Engineer: This site mixes greasy side chains with lysines and glutamates, so a binder has to cover nonpolar surface without burying unpaired charges. The target is large ribosomal subunit protein eL20 from Nanoarchaeota, possibly just one domain of it, and the binder is a nanobody.

Target: MEVKIYRVTGRINKVKIVHASKRKEGVITKRKIIYNFSKEVLGLNEKEVKERILSLFGSVYKVKRNNISIQEIKEIKNEDVTDQKLRKFLEMLKNGQL

Starting nanobody: QVQLQESGGGLVQAGGSLRLSCAVSGITASSYNMYWYRQAPGKQRELVAIILPFGLKLYADSAKGRFTISRDNTKNTVYLQMDNLKPEDTAVYYCNARRLGLSYWGQGTQVTVSS

Backbone model:
Amino acid sequence: MEVKIYRVTGRINKVKIVHASKRKEGVITKRKIIYNFSKEVLGLNEKEVKERILSLFGSVYKVKRNNISIQEIKEIKNEDVTDQKLRKFLEMLKNGQL
Amino acid sequence: QVQLQESGGGLVQAGGSLRLSCAVSGITASSYNMYWYRQAPGKQRELVAIILPFGLKLYADSAKGRFTISRDNTKNTVYLQMDNLKPEDTAVYYCNARRLGLSYWGQGTQVTVSS
């Protein structure tokens, strides 16, 4: 099996408590905020990558899966990587530094 | 005692193909970053290809589209398939196993591409 680099794009619906009025009035205003995301990850196939991204957002950002919308999963070439941490990792490999 | 043993080199006409093998003993190849390098007479050694433990493959520009690195974990062996060979591919090819702070080299195998 060959590991590939994927770019996953999508949206996250997140509820944020906004103090549009004073809390002493007993009113709490909730607002939906839509975050667009783009993540570059290593994986074997789109199914594995999709599950990994959903689990990441669930465990780290505490976002339920029905609030995560995957728009695209695309295999990308090494030179198309924009994530700085992943770029540095790939460069270190090419230079024999790992 | 770690050993990397390259084989499969030889004389081949331009346009031809060769498959190099790097038989690994004393370590598990799938636990190391596995490299192919080559060195032509009078030149510095240069990277050809890398395969990582999890299977990501990287190639030098000179190798892209013509060379394929692979690993057979049951044989603890790394391969370099070289297609559409050119005279400028003539070199000694070396297998290298690397993991932070560790580096093991093979003895090399000669590849000669005639026109």

Analyst: All the structures and outcomes here are computed, not measured, and real binding may differ. Numbering runs sequentially along each chain, with no antibody scheme. The starting nanobody is the running best, though the prediction cannot place it reliably on the target.

Engineer: The first step edits the binder's CDR1 and CDR2 loops. What does Y35→L/L56→D do?

Analyst: It is predicted to bind worse. An aromatic ring goes and a greasy side chain becomes an acid, but neither design has a dependable position, so contacts cannot explain the drop.

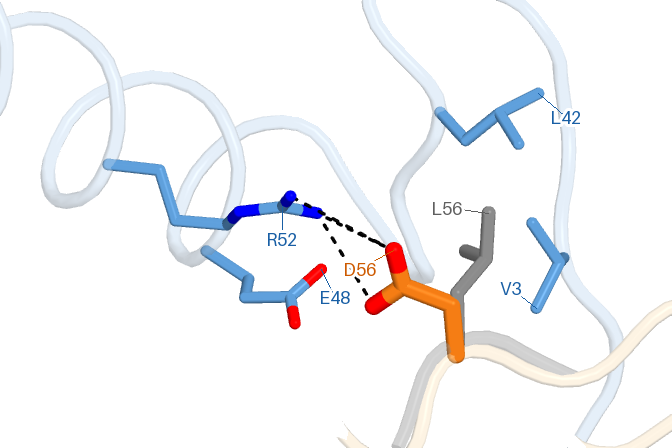
L56→D near target V3, L42, E48 and R52, with the old binder laid onto the new pose; old side chains are gray, new ones orange and target residues blue. Throughout, dashed lines are the polar contacts of just the one model drawn; a bond that most other predictions lack is treated as absent in the text.

Engineer: What about I50→N/L100→Y, in CDR2 and CDR3?

Analyst: Predicted affinity falls. Both edits add polar groups, which are costly to bury without a partner, but the placement is too uncertain to say whether that happens.

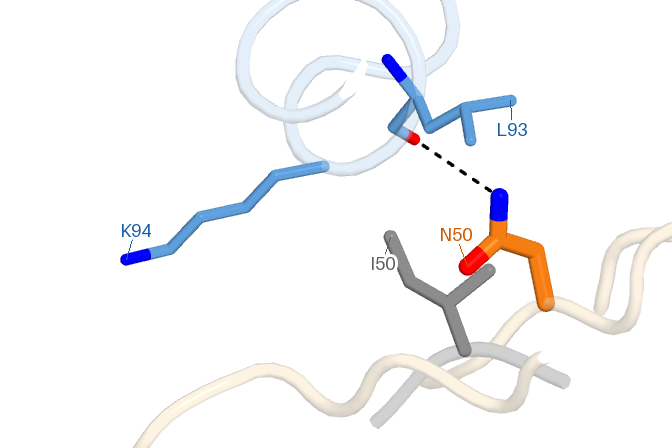
I50→N with target L93 and K94.

Engineer: And N33→L/L52→E?

Analyst: That pair is expected to reduce affinity. CDR1 loses a hydrogen-bonding amide and CDR2 gains a negative charge. The binding geometry stays unresolved, and the two effects cannot be separated.

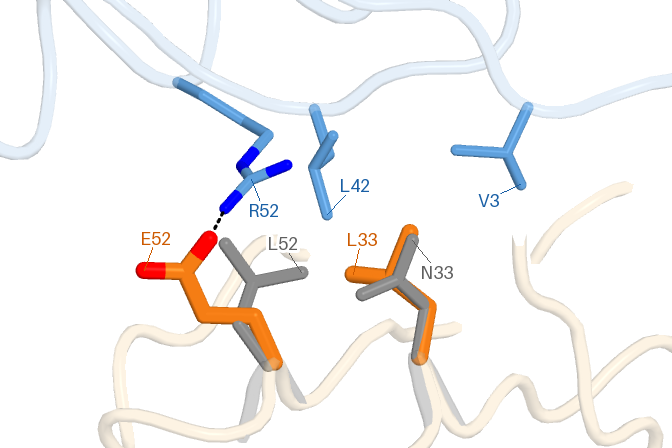
N33→L/L52→E near target V3, L42 and R52, with the old binder laid onto the new pose.

Engineer: Suppose only the CDR1 tyrosine changes, Y35→I.

Analyst: The variant is predicted to bind worse. Isoleucine is nonpolar but lacks tyrosine's flat ring and hydroxyl. Since the edit stands alone, one of those features may matter, although no trustworthy contacts show which.

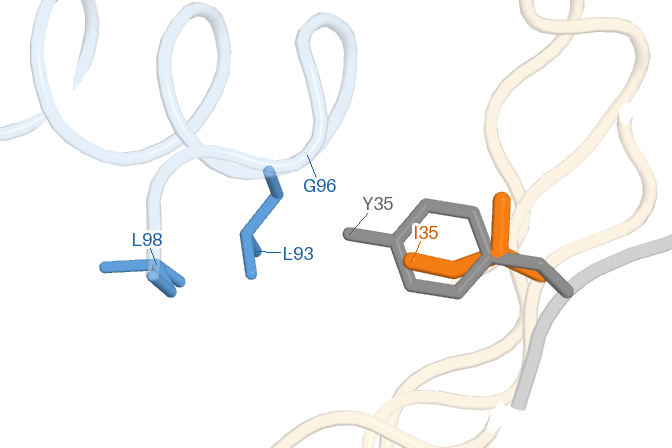
Y35→I with target L93, G96 and L98.

Engineer: How does L56→I fare in CDR2?

Analyst: Predicted affinity drops. The two residues are isomers, with isoleucine branching closer to the backbone. That suggests a sensitivity to shape, though the interface is still undefined.

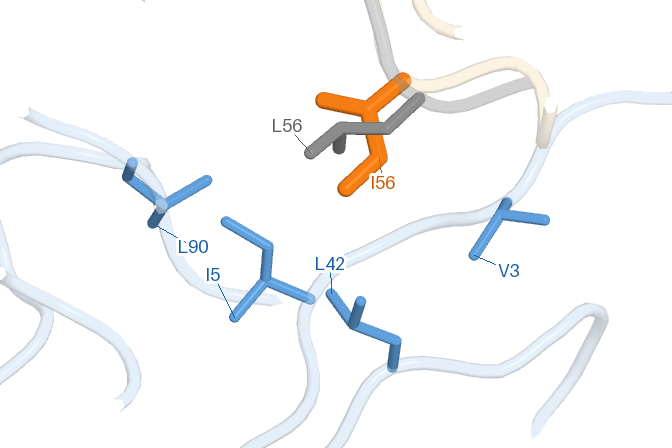
L56→I with target V3, I5, L42 and L90.

Engineer: Then I50→F/L56→V, both in CDR2?

Analyst: This is expected to reduce affinity. One hydrophobic side chain grows and the other shrinks, and the nanobody finds no convincing position from which to judge either.

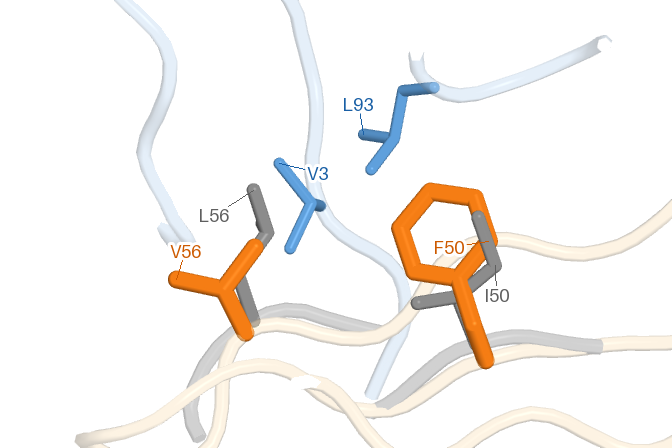
I50→F/L56→V near target V3 and L93, with the old binder laid onto the new pose.

Engineer: What happens with K57→G/R98→V?

Analyst: The nanobody is predicted to bind worse. CDR2 and CDR3 each lose a long, positively charged side chain, and glycine allows more backbone motion. There are no reliable contacts to tell these effects apart.

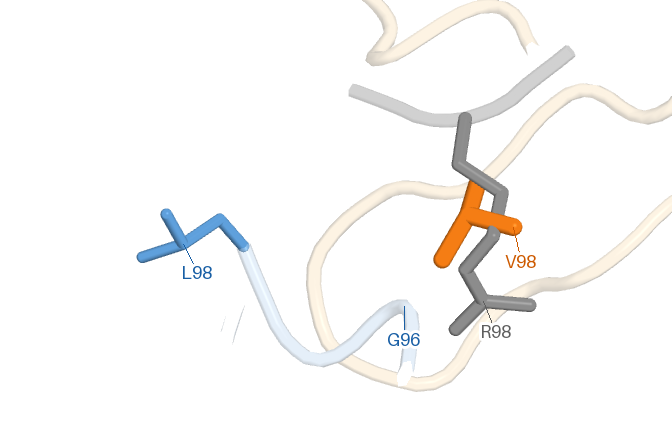
R98→V with target G96 and L98.

Engineer: And the combination Y35→V/L56→I?

Analyst: Predicted affinity falls, again without a settled geometry. This agrees with the separate steps that put isoleucine at each of these positions.

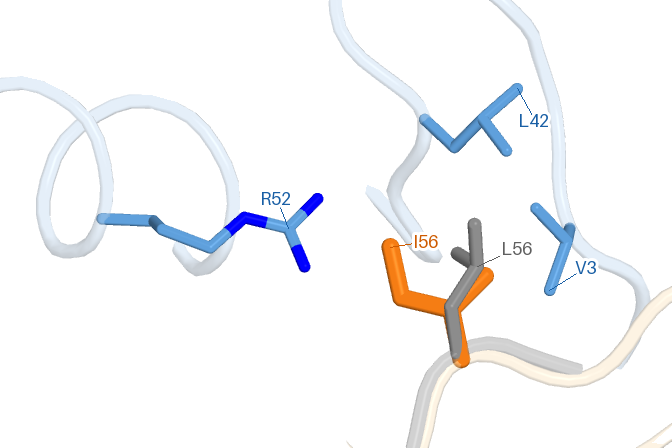
L56→I near target V3, L42 and R52, with the old binder laid onto the new pose.

Engineer: What does G55→F do in CDR2?

Analyst: It is expected to reduce affinity. Glycine permits backbone turns that other residues find difficult, so a large ring could strain the loop. That is only an inference, as the docking remains uncertain.

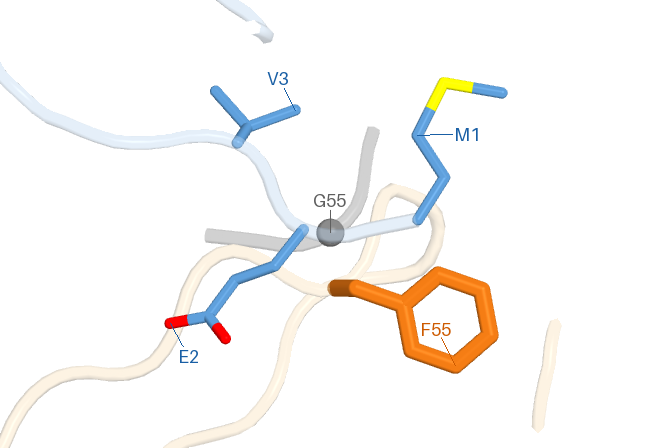
G55→F with target M1, E2 and V3.

Engineer: How about Y35→R/L58→Q?

Analyst: That design is predicted to bind worse. It puts a charge in CDR1 and an amide in CDR2 where there were largely hydrophobic side chains, and no clear interface emerges. The starting sequence remains the running best.

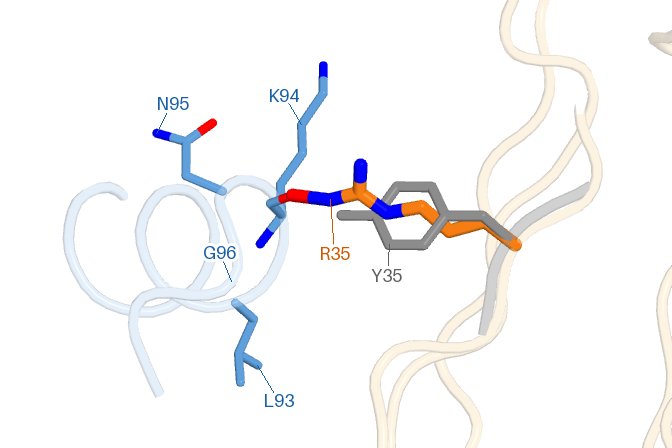
Y35→R near target L93, K94, N95 and G96, with the old binder laid onto the new pose.

Engineer: Next is F54→V, in CDR2.

Analyst: Predicted affinity rises, and this becomes the running best. The nanobody now takes a definite position, with its V54 just brushing target V3. So light a contact is unlikely to account for the gain. More plausibly, the phenylalanine is too bulky and a smaller side chain lets the surrounding surface seat.

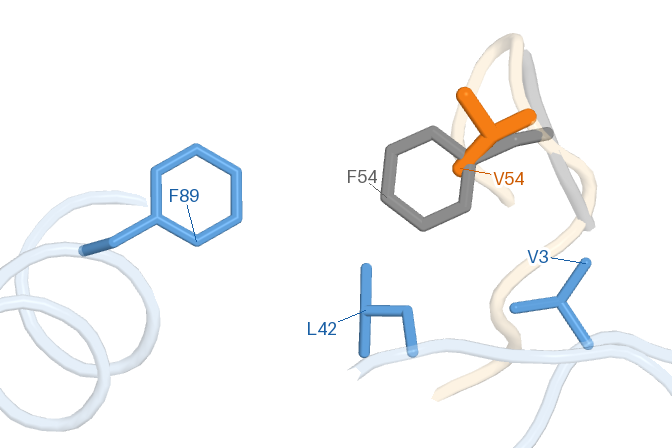
F54→V with target V3, L42 and F89.

Engineer: On that background, what does S31→T/L100→G do?

Analyst: It is expected to enhance affinity, and both edits carry forward. Binder position 31 in CDR1 makes no consistent contact as either serine or threonine. In CDR3, L100 only grazes target L98, and the glycine gives that up.

The gains appear elsewhere. Binder Y35 now lies against target G96 and hydrogen-bonds to the backbone of target L98, while binder R98 rests on that same leucine. Binder I50 loses its contact with target K94. Removing the CDR3 side chain may let the target's end loop come closer, but neither edit is tested alone.

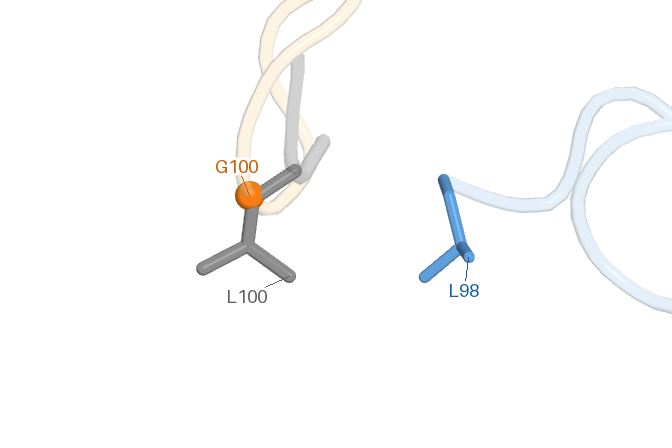
L100→G with target L98.

Engineer: What follows from R98→K/L102→E, both in CDR3?

Analyst: The pair is predicted to bind better and joins the running best. Binder R98 sits against target G96 and L98 and hydrogen-bonds to the G96 backbone. Lysine keeps the positive charge and the packing on both residues, but loses the hydrogen bond. Binder position 102 has no lasting contact before or after. The contacts do not explain the improvement, though they suggest that this hydrogen bond is dispensable.

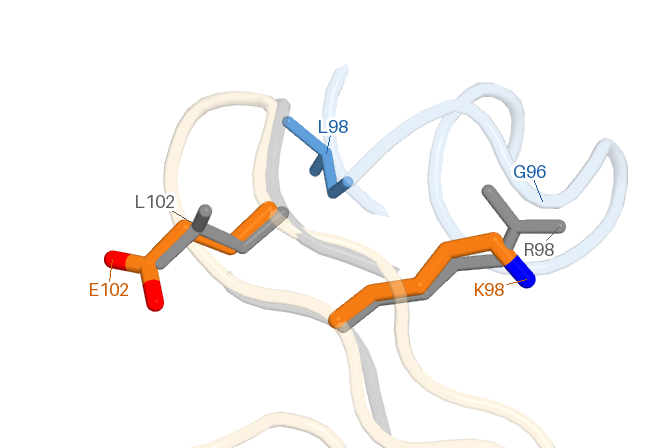
R98→K/L102→E with target G96 and L98.

Engineer: Back in CDR2, what about V54→A?

Analyst: Predicted affinity falls sharply, so valine stays. Binder V54 lightly touches target V3 and L42. Alanine packs against V3 and forms a backbone-to-backbone hydrogen bond with it, which looks attractive locally. However, binder N33 loses its contact with target L93, and binder L56 loses target L42.

A likely reading is that valine acts as a spacer. Phenylalanine seems too large, while alanine lets the loop close onto V3 at the expense of packing elsewhere.

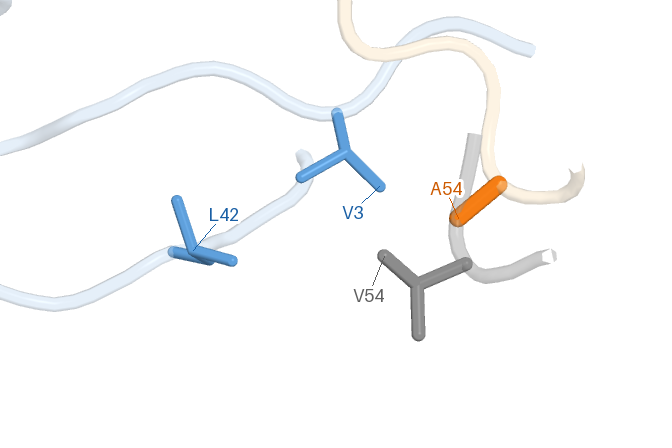
V54→A with target V3 and L42.

Engineer: And L52→A/P53→R, in the same loop?

Analyst: This is expected to enhance affinity, and both edits are kept. Binder L52 leans on target F89 and L93 in the helix, whereas alanine reaches only L93. Neither proline nor arginine at position 53 holds a steady contact.

The interface also shifts. Binder L58 gains packing on target K94, and binder G100 forms a backbone-to-backbone hydrogen bond with target L98. In exchange, binder Y35 loses its hydrogen bond to the L98 backbone, binder L47 leaves target K94, and binder L56 leaves target K4. A smaller side chain or release from proline's rigidity could allow a better seating, and the credit cannot be divided.

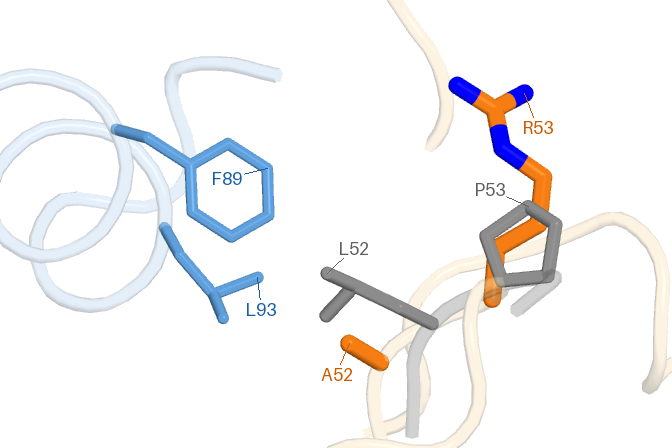
L52→A/P53→R with target F89 and L93.

Engineer: What does Y35→G/K98→L do?

Analyst: It is predicted to bind far worse, and the running best stands. Before the edits, binder Y35 covers target L93 and G96 and hydrogen-bonds to the L93 backbone, while binder K98 also rests on G96. Afterward, the nanobody can no longer be placed reliably. Glycine removes the entire tyrosine side chain, a plausible cause given the earlier result for Y35→I, but the loss of lysine may contribute too.

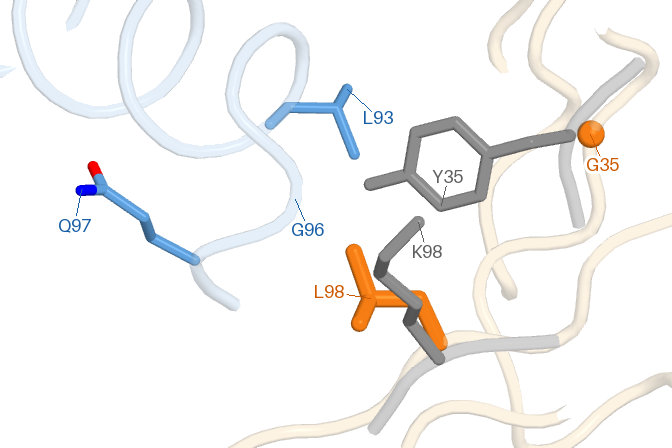
Y35→G/K98→L near target L93, G96 and Q97, with the variant laid onto the earlier design's pose.

Engineer: Which design is best overall?

Analyst: The one carrying S31→T/L52→A/P53→R/F54→V/R98→K/L100→G/L102→E. It is predicted to bind far better than the start, and its modelled interface is well defined.

Final nanobody: QVQLQESGGGLVQAGGSLRLSCAVSGITASTYNMYWYRQAPGKQRELVAIIARVGLKLYADSAKGRFTISRDNTKNTVYLQMDNLKPEDTAVYYCNAKRGGESYWGQGTQVTVSS

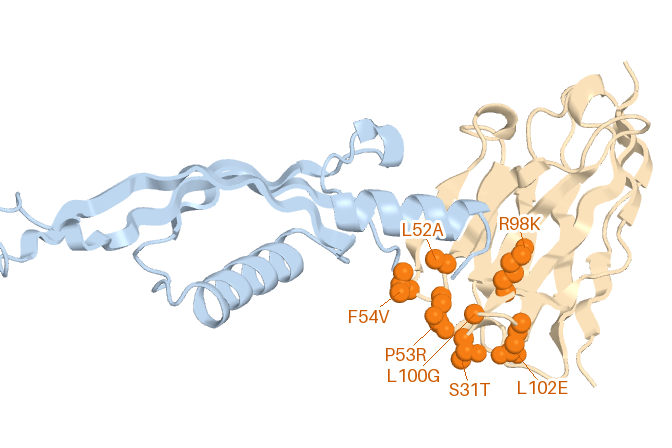
The whole final complex, with the target pale blue, the binder pale orange and the side chains that differ from the start as orange spheres.

Engineer: So what does this target want from a binder?

Analyst: The predictions favor nonpolar cover around helical L93, which binder N33, Y35, I50, A52 and L58 all touch. Binder I50 and L58 also meet target K94, whose long hydrocarbon stem can serve as a packing surface, and L58 extends to target N78 and L90. Nearby, binder L56 covers a hydrophobic patch of target V3, I5 and L42. Every variant replacing I50, L56 or L58 has lower predicted affinity, though those comparisons lack a reliable geometry and mostly involve paired edits.

Polar groups are favored where they meet exposed backbone. Binder Y35 supplies both a ring and a hydrogen bond to target L93, while binder N33 and the backbone of G100 bond to the backbone of target L98. Long charged side chains fill out the interface: binder K98 rests on target G96, binder K57 on target E2, and framework K64 forms a salt bridge with target E79.

Modest size is favored elsewhere, most clearly valine at binder position 54. Alanine at 52 and glycine at 100 fit that pattern, although each arrives with another edit. The predictions argue against replacing Y35, putting a bulky ring at 54 or 55, and trimming 54 down to alanine, where a new local hydrogen bond comes with lost packing around it.